Student: The target is enoyl-CoA hydratase from Caballeronia, and the binder is an 84-residue miniprotein.
Target sequence: MKVAFFKGKHPGWKGWLGVLTKWWTCGPYSHCELVFGTQASTGLSTCWSSTWLDKGVRCAQIVLDPAMWDVIDVPTTAEQDAAALAWFKANEGAPYDTLALFGFLFRPLKGVGNRYFCDEACLEAMGFPEAWRYDPNSAYQLLLGVAGLLEANVKCGMVPHQLAPLESV
Starting binder sequence: SRHMSKKELKKLMKEMIEELEKFDDEDEEELKQMIEFLADFLKAFLAAYGSEEDREELEEAMKKGLSKKEMRRLMKKFIRKHLN

Co-folded model of the target and the binder:
Amino acid sequence: MKVAFFKGKHPGWKGWLGVLTKWWTCGPYSHCELVFGTQASTGLSTCWSSTWLDKGVRCAQIVLDPAMWDVIDVPTTAEQDAAALAWFKANEGAPYDTLALFGFLFRPLKGVGNRYFCDEACLEAMGFPEAWRYDPNSAYQLLLGVAGLLEANVKCGMVPHQLAPLESV
Amino acid sequence: SRHMSKKELKKLMKEMIEELEKFDDEDEEELKQMIEFLADFLKAFLAAYGSEEDREELEEAMKKGLSKKEMRRLMKKFIRKHLN
């Protein structure tokens, strides 16, 4: 599955959220999208996420210009891809989580279960627990690391090993 | 986890007021969206710093329809009350 991370800049007040997100998270990404395909004739990608401007969870057609977007490919199964799309379709129109959006500026706030920040919606669709804990930059690093470990396991044919339980403190 | 300091937040809110003041009133739909964004920002701000009275004041103003002047007034008030 492809995940696109926005590193561009919106002019004027529409860029305020991006500046705040980049400032707080100390990273280049202010938004993310799950990518479900690209139409060759137009270059438009079918993307799902949640945004303030769109009032929540929605599908959009986006030209993923590499000057504005970095795309990572997480080696997911076809069943995982279908489950992610089904999650977005089931949650289309769910409102944007305004408090989670600004919570990282003032103090951490736990998200409400039917309201979603952009990377929260993407990670929920992918089946990650506690998606509300991530911002676009930490989600990028999470997915980059997961994709790297999965790729290494496929190439090596490794059987996953269980780690010993950590000692209780 | 990093939080914006009160000094940094004050500077940012002052910059938002300046952009609001400069905004062309003839772009009515976009001005409405900007005011909606600032209202959402203030909701989160008051959740962190505000009293119940502050939150009620914002909700009442939103019900009446926030103008550019009223939004500027509220932002300046909350800067003085909570960030000085």

Tutor: Every structure and outcome here is computed, a model's judgement of the interface, and no binding has been measured.

Student: The first step is E30Y, in the binder's helix 2. Against the current lead, here the starting design, which is predicted to bind more strongly?

Tutor: The current lead is predicted to bind more strongly, so E30 stays. E30 hydrogen-bonds to the target's W13 and rests against it. The model finds no settled position for Y30. Perhaps the bulky ring can't take the place of a slim, charged side chain.

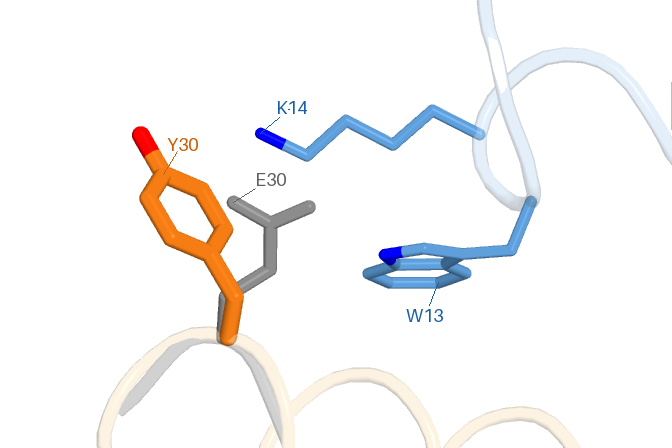
Close-up of E30Y laid onto the earlier design's pose, with the old side chain gray, the new one orange, and target residues W13 and K14 blue. In every panel, a dashed line is a polar contact in that particular model; a bond that most other predictions lack is treated as absent in the text.

Student: Next come two changes together, E8I in helix 1 and A48L in helix 2. Do they enhance binding?

Tutor: No, binding is predicted to be unaltered, and neither is carried forward. I8 touches the target's W23, just as E8 does. A48 sits against the target's F106, while L48 leans on L105 instead. One greasy contact replaces another, which may be why little changes.

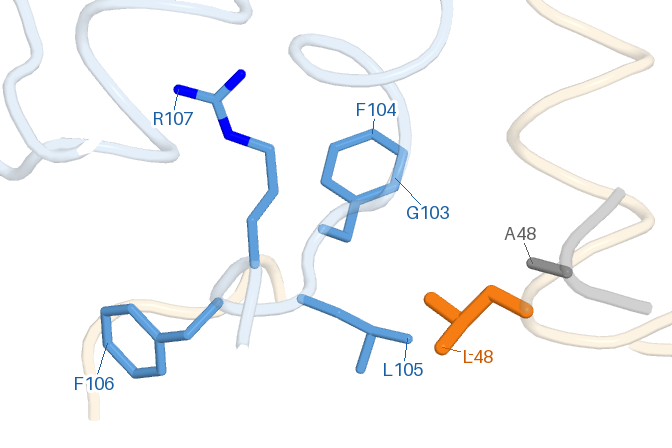
Close-up of A48L with target residues G103, F104, L105, F106 and R107.

Student: H3F is a single change in the loop before helix 1. Does it do anything to binding at all?

Tutor: Not really; it is predicted to be neutral, and H3 stays. H3 makes only slight contact with the target's W23, F104, F106 and R107. F3 lies more firmly against W24, F106, R107 and P108. The contacts don't explain why that brings no predicted gain.

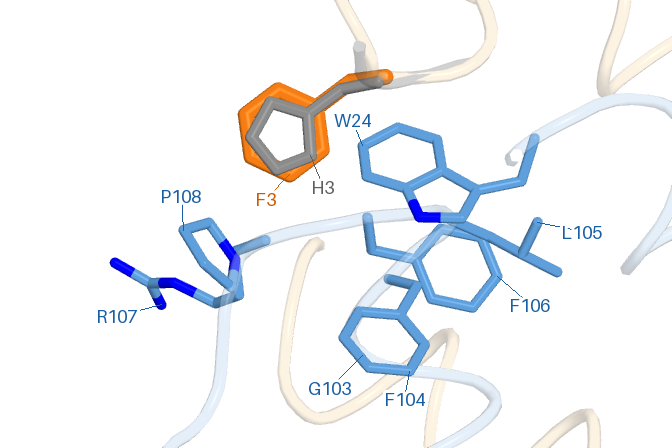
Close-up of H3F with target residues W24, G103, F104, L105, F106, R107 and P108.

Student: This step pairs E30N with Q33F, both in helix 2. Harmful or helpful to the complex?

Tutor: Harmful, by the prediction, so both are dropped. In the current lead, E30 hydrogen-bonds to the target's W13, and Q33 also touches that residue. Neither N30 nor F33 settles into a clear position. Asparagine is shorter than glutamate and uncharged, which may cost the link to W13, but the pair can't be split.

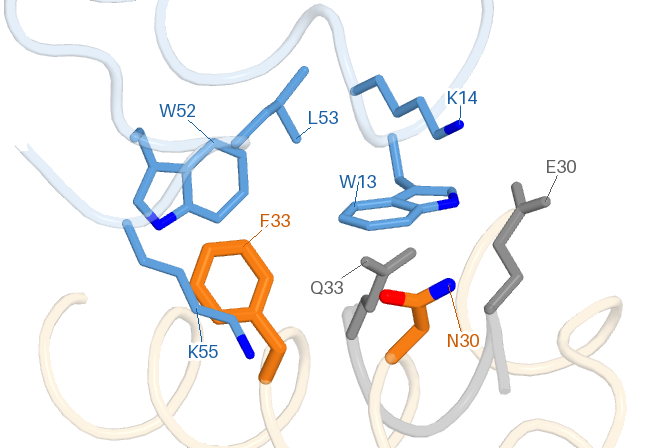
Close-up of E30N and Q33F with target residues W13, K14, W52, L53 and K55.

Student: Now S1H, at the start of the loop, with M34F in helix 2. Which binds more strongly, the variant or the current lead?

Tutor: The variant is predicted to bind far more strongly, and both changes are carried forward. S1 has no steady contact with the target; H1 lies against W24 and T25 and hydrogen-bonds to D135. F34 keeps M34's contacts with W13 and W16. Nearby, the backbones of R2 and M4 now hydrogen-bond to those of the target's W24 and F104. A polar ring near an acid and a flat ring among tryptophans both make chemical sense, but the step doesn't say which matters more.

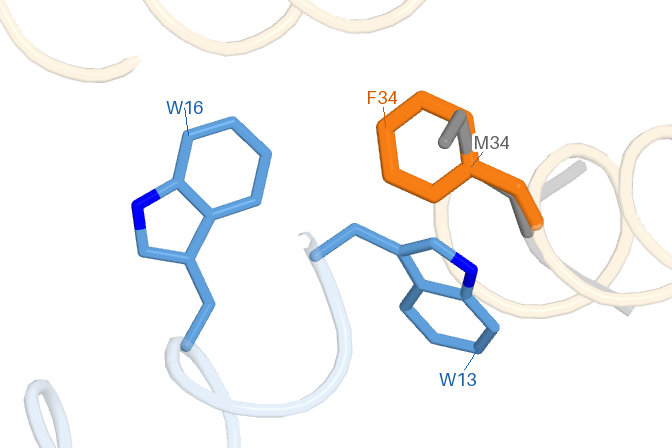
Close-up of M34F with target residues W13 and W16.

Student: From that new lead, E19D in helix 1 and A47L in helix 2 are tried together. Do they enhance binding?

Tutor: Yes, they are predicted to enhance it, and both join the current lead. E19 rests on the target's W13 and W16; D19 hydrogen-bonds to W16 instead. A47 touches F106, and L47 covers both F106 and L99. Leucine's larger greasy surface may help, though the gain belongs to the pair.

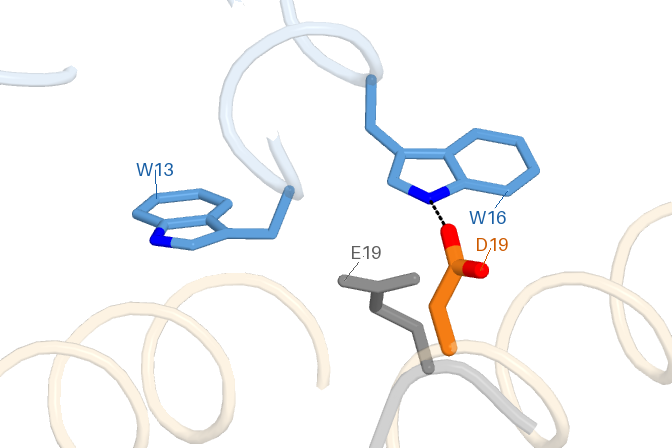
Close-up of E19D with target residues W13 and W16.

Student: E30D keeps the negative charge at position 30. Does it do anything to binding?

Tutor: Yes, it is predicted to weaken it greatly, so E30 stays. E30 hydrogen-bonds to the target's W13, but D30 hardly meets it. This change is alone, so the loss is its own. Aspartate is one carbon shorter, and probably falls short of W13. Contacts from L12, F41 and L47 to the target also thin out.

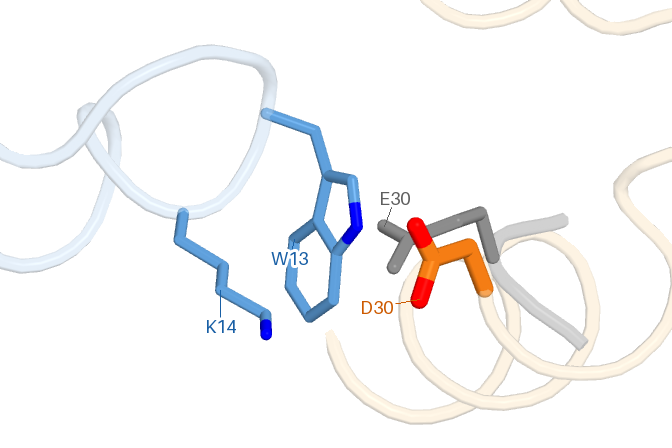
Close-up of E30D with target residues W13 and K14.

Student: Then M4W in the loop and M16Y in helix 1, together. Harmful or helpful?

Tutor: Very harmful, by the prediction, and neither is kept. W4 reaches the target's L20, W23 and L105, where M4 touches W23 and F104. Y16 still meets W16, as M16 does. Meanwhile H1 loses its hydrogen bond to D135, and R2 its backbone bond to W24. The larger ring at position 4 may disturb the loop, but the two changes aren't separated.

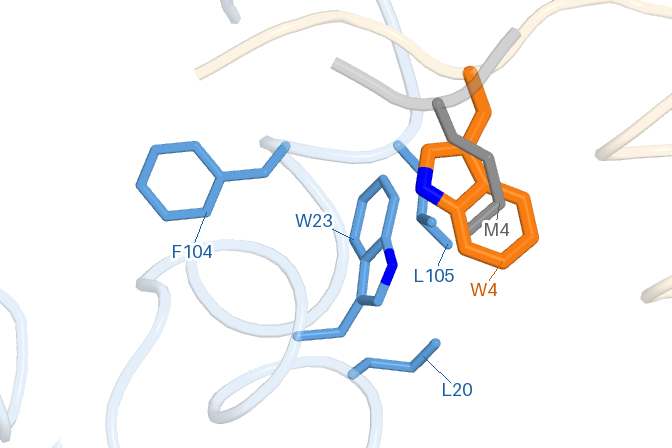
Close-up of M4W with target residues L20, W23, F104 and L105.

Student: E15L in helix 1 and Q33H in helix 2 come next. Which is predicted to be stronger, variant or lead?

Tutor: The current lead is predicted to be stronger, so both changes are dropped. L15 still touches the target's W16, and H33 still touches W13, as the originals do. The only listed loss is L47's contact with L99, which hardly explains the result.

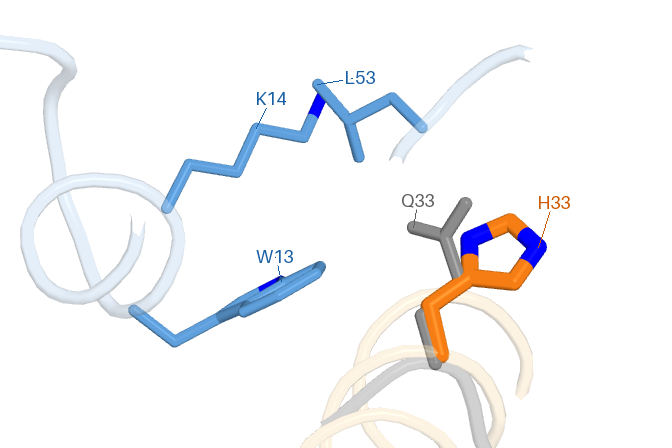
Close-up of Q33H with target residues W13, K14 and L53.

Student: What about Q33W with A44V, both in helix 2? Do they enhance binding?

Tutor: No, they are predicted to reduce it greatly, and neither is kept. Q33 touches only the target's W13, while W33 spreads over W13, W52, L53 and K55. V44 keeps A44's contacts with F102 and F106. Yet H1 loses T25 and D135, and R2 loses its backbone bond to W24. Bulk at 33 may shift how the binder sits, so that added contact doesn't pay.

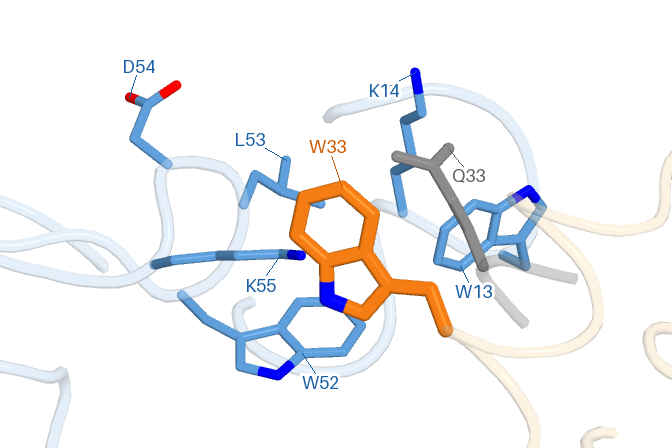
Close-up of Q33W with target residues W13, K14, W52, L53, D54 and K55.

Student: Q33T and F37M are also both in helix 2. Do they do anything to binding?

Tutor: Yes, they are predicted to weaken it greatly, so Q33 and F37 remain. T33 touches the target's W13 and W52. F37 sits among W13, W16, L17, W52 and F102, and M37 loses W13 and F102. Giving up an aromatic ring in such an aromatic pocket probably hurts, though T33 may share the blame.

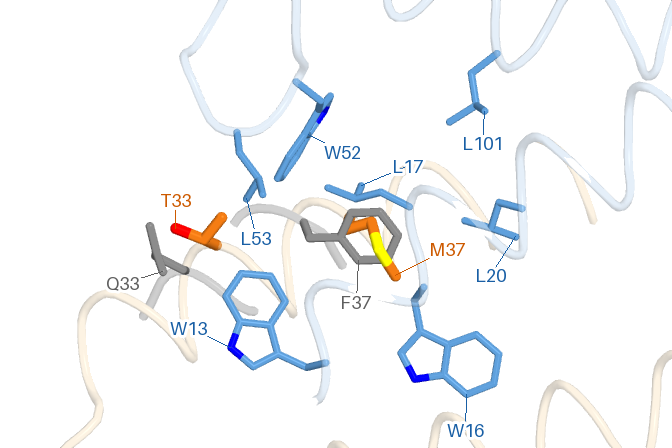
Close-up of Q33T and F37M with target residues W13, W16, L17, L20, W52, L53 and L101.

Student: M4W returns, now with Q33F. Harmful or helpful to the complex?

Tutor: Very harmful, by the prediction, and both are dropped. W4 meets the target's W23 and L105, giving up F104. F33 covers W13, W52, L53 and K55. Again H1 loses T25 and D135, and R2 its backbone bond to W24. Large rings at these positions may cost more at the loop than they add, but the pair can't be divided.

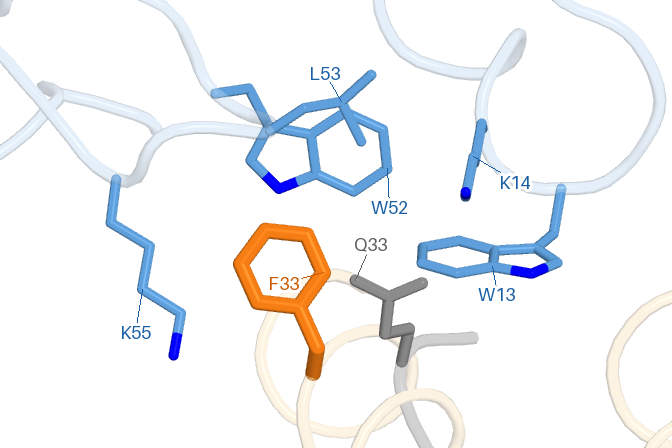
Close-up of Q33F with target residues W13, K14, W52, L53 and K55.

Student: L12A is a single change in helix 1. Which is predicted to bind more strongly?

Tutor: The variant is predicted to be stronger, and A12 is carried forward. L12 touches the target's W16, L20 and F104; A12 keeps only W16. R2 gains contact with W24 and E8 with W23, while H1 loses T25. The smaller side chain may ease crowding, letting its neighbors sit better.

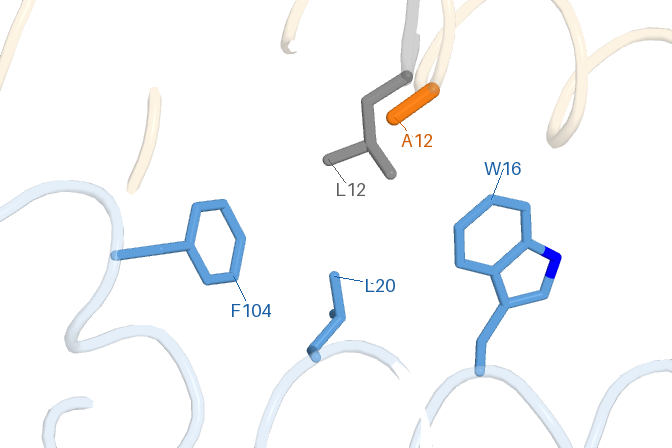
Close-up of L12A with target residues W16, L20 and F104.

Student: From this lead, M16R in helix 1 goes with F34Y in helix 2. Do they enhance binding?

Tutor: No, they are predicted to reduce it greatly, so M16 and F34 stay. R16 keeps the target's W16 but loses L20, and Y34 keeps W13 but loses W16. D19's hydrogen bond to W16 goes too. Adding charge and polarity to a greasy surface is a likely cause, with no way to apportion it.

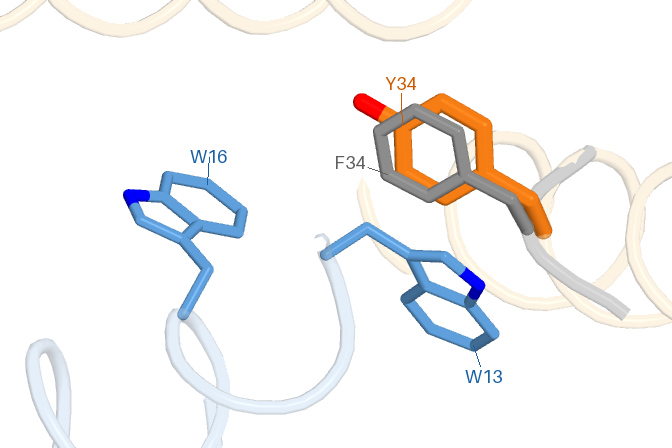
Close-up of F34Y with target residues W13 and W16.

Student: H1Q and F34I change the loop and helix 2 at once. Does that do anything to binding?

Tutor: Yes, it is predicted to weaken it greatly, and neither change is kept. H1 touches the target's W24 and P108 and hydrogen-bonds to D135; F34 lies on W13 and W16. The model places neither Q1 nor I34 clearly. Both changes remove an aromatic ring, which may be the shared fault.

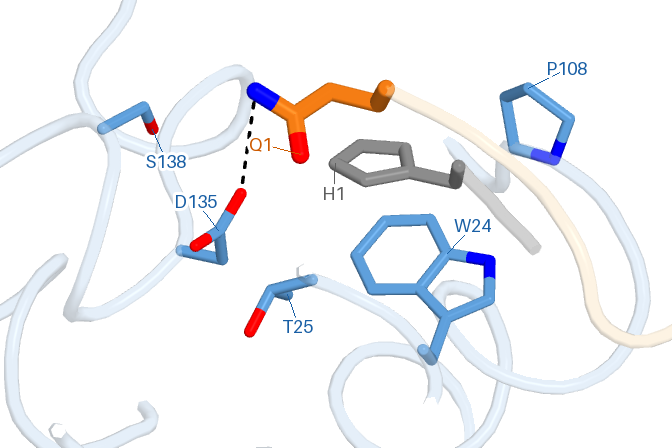
Close-up of H1Q with target residues W24, T25, P108, D135 and S138.

Student: H1S restores the starting residue at position 1, alongside A48S in helix 2. Harmful or helpful?

Tutor: Harmful, by the prediction, so H1 and A48 stay. S1 keeps the target's W24 but loses P108 and D135. S48's side chain hydrogen-bonds to the backbone of L105, but gives up A48's contact with F106, and L47 loses F106 as well. Serine is probably too small to do histidine's work, though S48 may contribute.

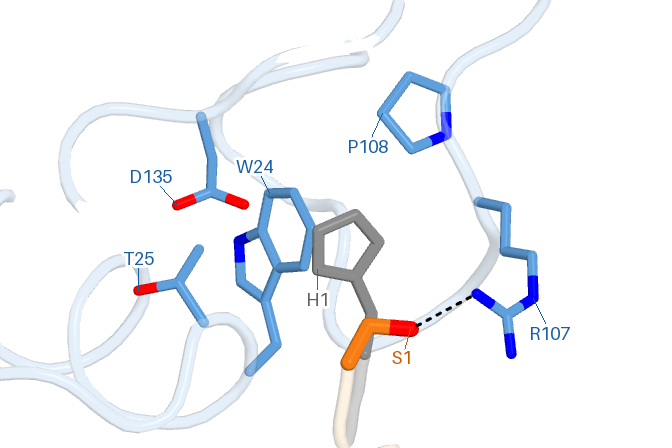
Close-up of H1S with target residues W24, T25, R107, P108 and D135.

Student: Last, R2N, alone in the loop. Which is predicted to bind more strongly?

Tutor: The current lead is, so R2 stays. R2 lies across the target's W23, W24 and C26, and its backbone hydrogen-bonds to that of W24. N2 keeps only the backbone bond, and M4 loses its own to F104. Asparagine's shorter side chain probably covers too little of the tryptophans.

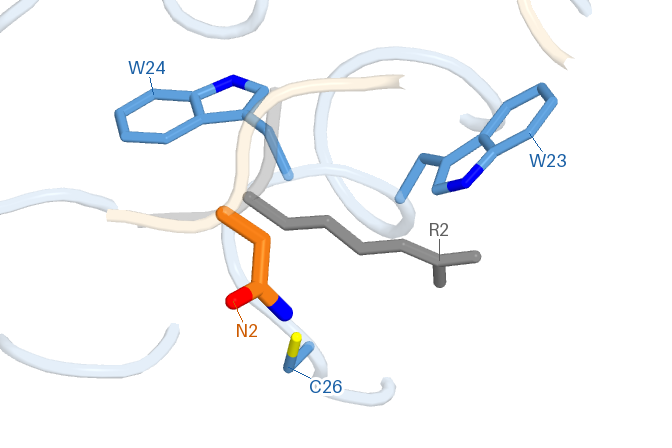
Close-up of R2N with target residues W23, W24 and C26.

Student: So which design finishes as the best, and what is its sequence?

Tutor: It is the start plus S1H, M34F, E19D, A47L and L12A, and it is predicted to bind far more strongly than the start.
Final binder sequence: HRHMSKKELKKAMKEMIEDLEKFDDEDEEELKQFIEFLADFLKAFLLAYGSEEDREELEEAMKKGLSKKEMRRLMKKFIRKHLN

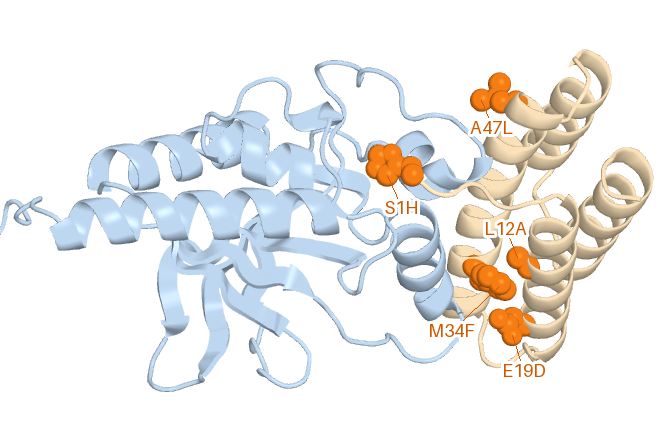
The whole final complex, with the target pale blue, the binder pale orange, and the side chains that differ from the start as orange spheres.

Student: What does this target want from a binder?

Tutor: Its face is rich in tryptophan and phenylalanine, with a few polar anchors. The predictions favor aromatic rings in the middle of helix 2: F37 among W13, W16 and W52, and F34 on W13 and W16. Tyrosine, isoleucine and methionine there all came in weaker pairs, so the blame is shared.

Position 30 wants glutamate, long enough and charged, to hold W13; even aspartate alone is predicted to cost a lot. In the loop, histidine at 1 suits W24 and D135, and a long arginine at 2 covers W23 and W24. Position 12 favors small alanine over leucine, and leucine at 47 looks useful, though it arrived with E19D.

The predictions advise against large rings at 4 and 33, and against tyrosine or arginine at 16, though all were tested only in pairs. Every replacement for Q33 sat in a weaker pair. Position 3 tolerates phenylalanine without gain. More contact isn't the goal in itself: L12A touches less of the target, yet is predicted to bind better.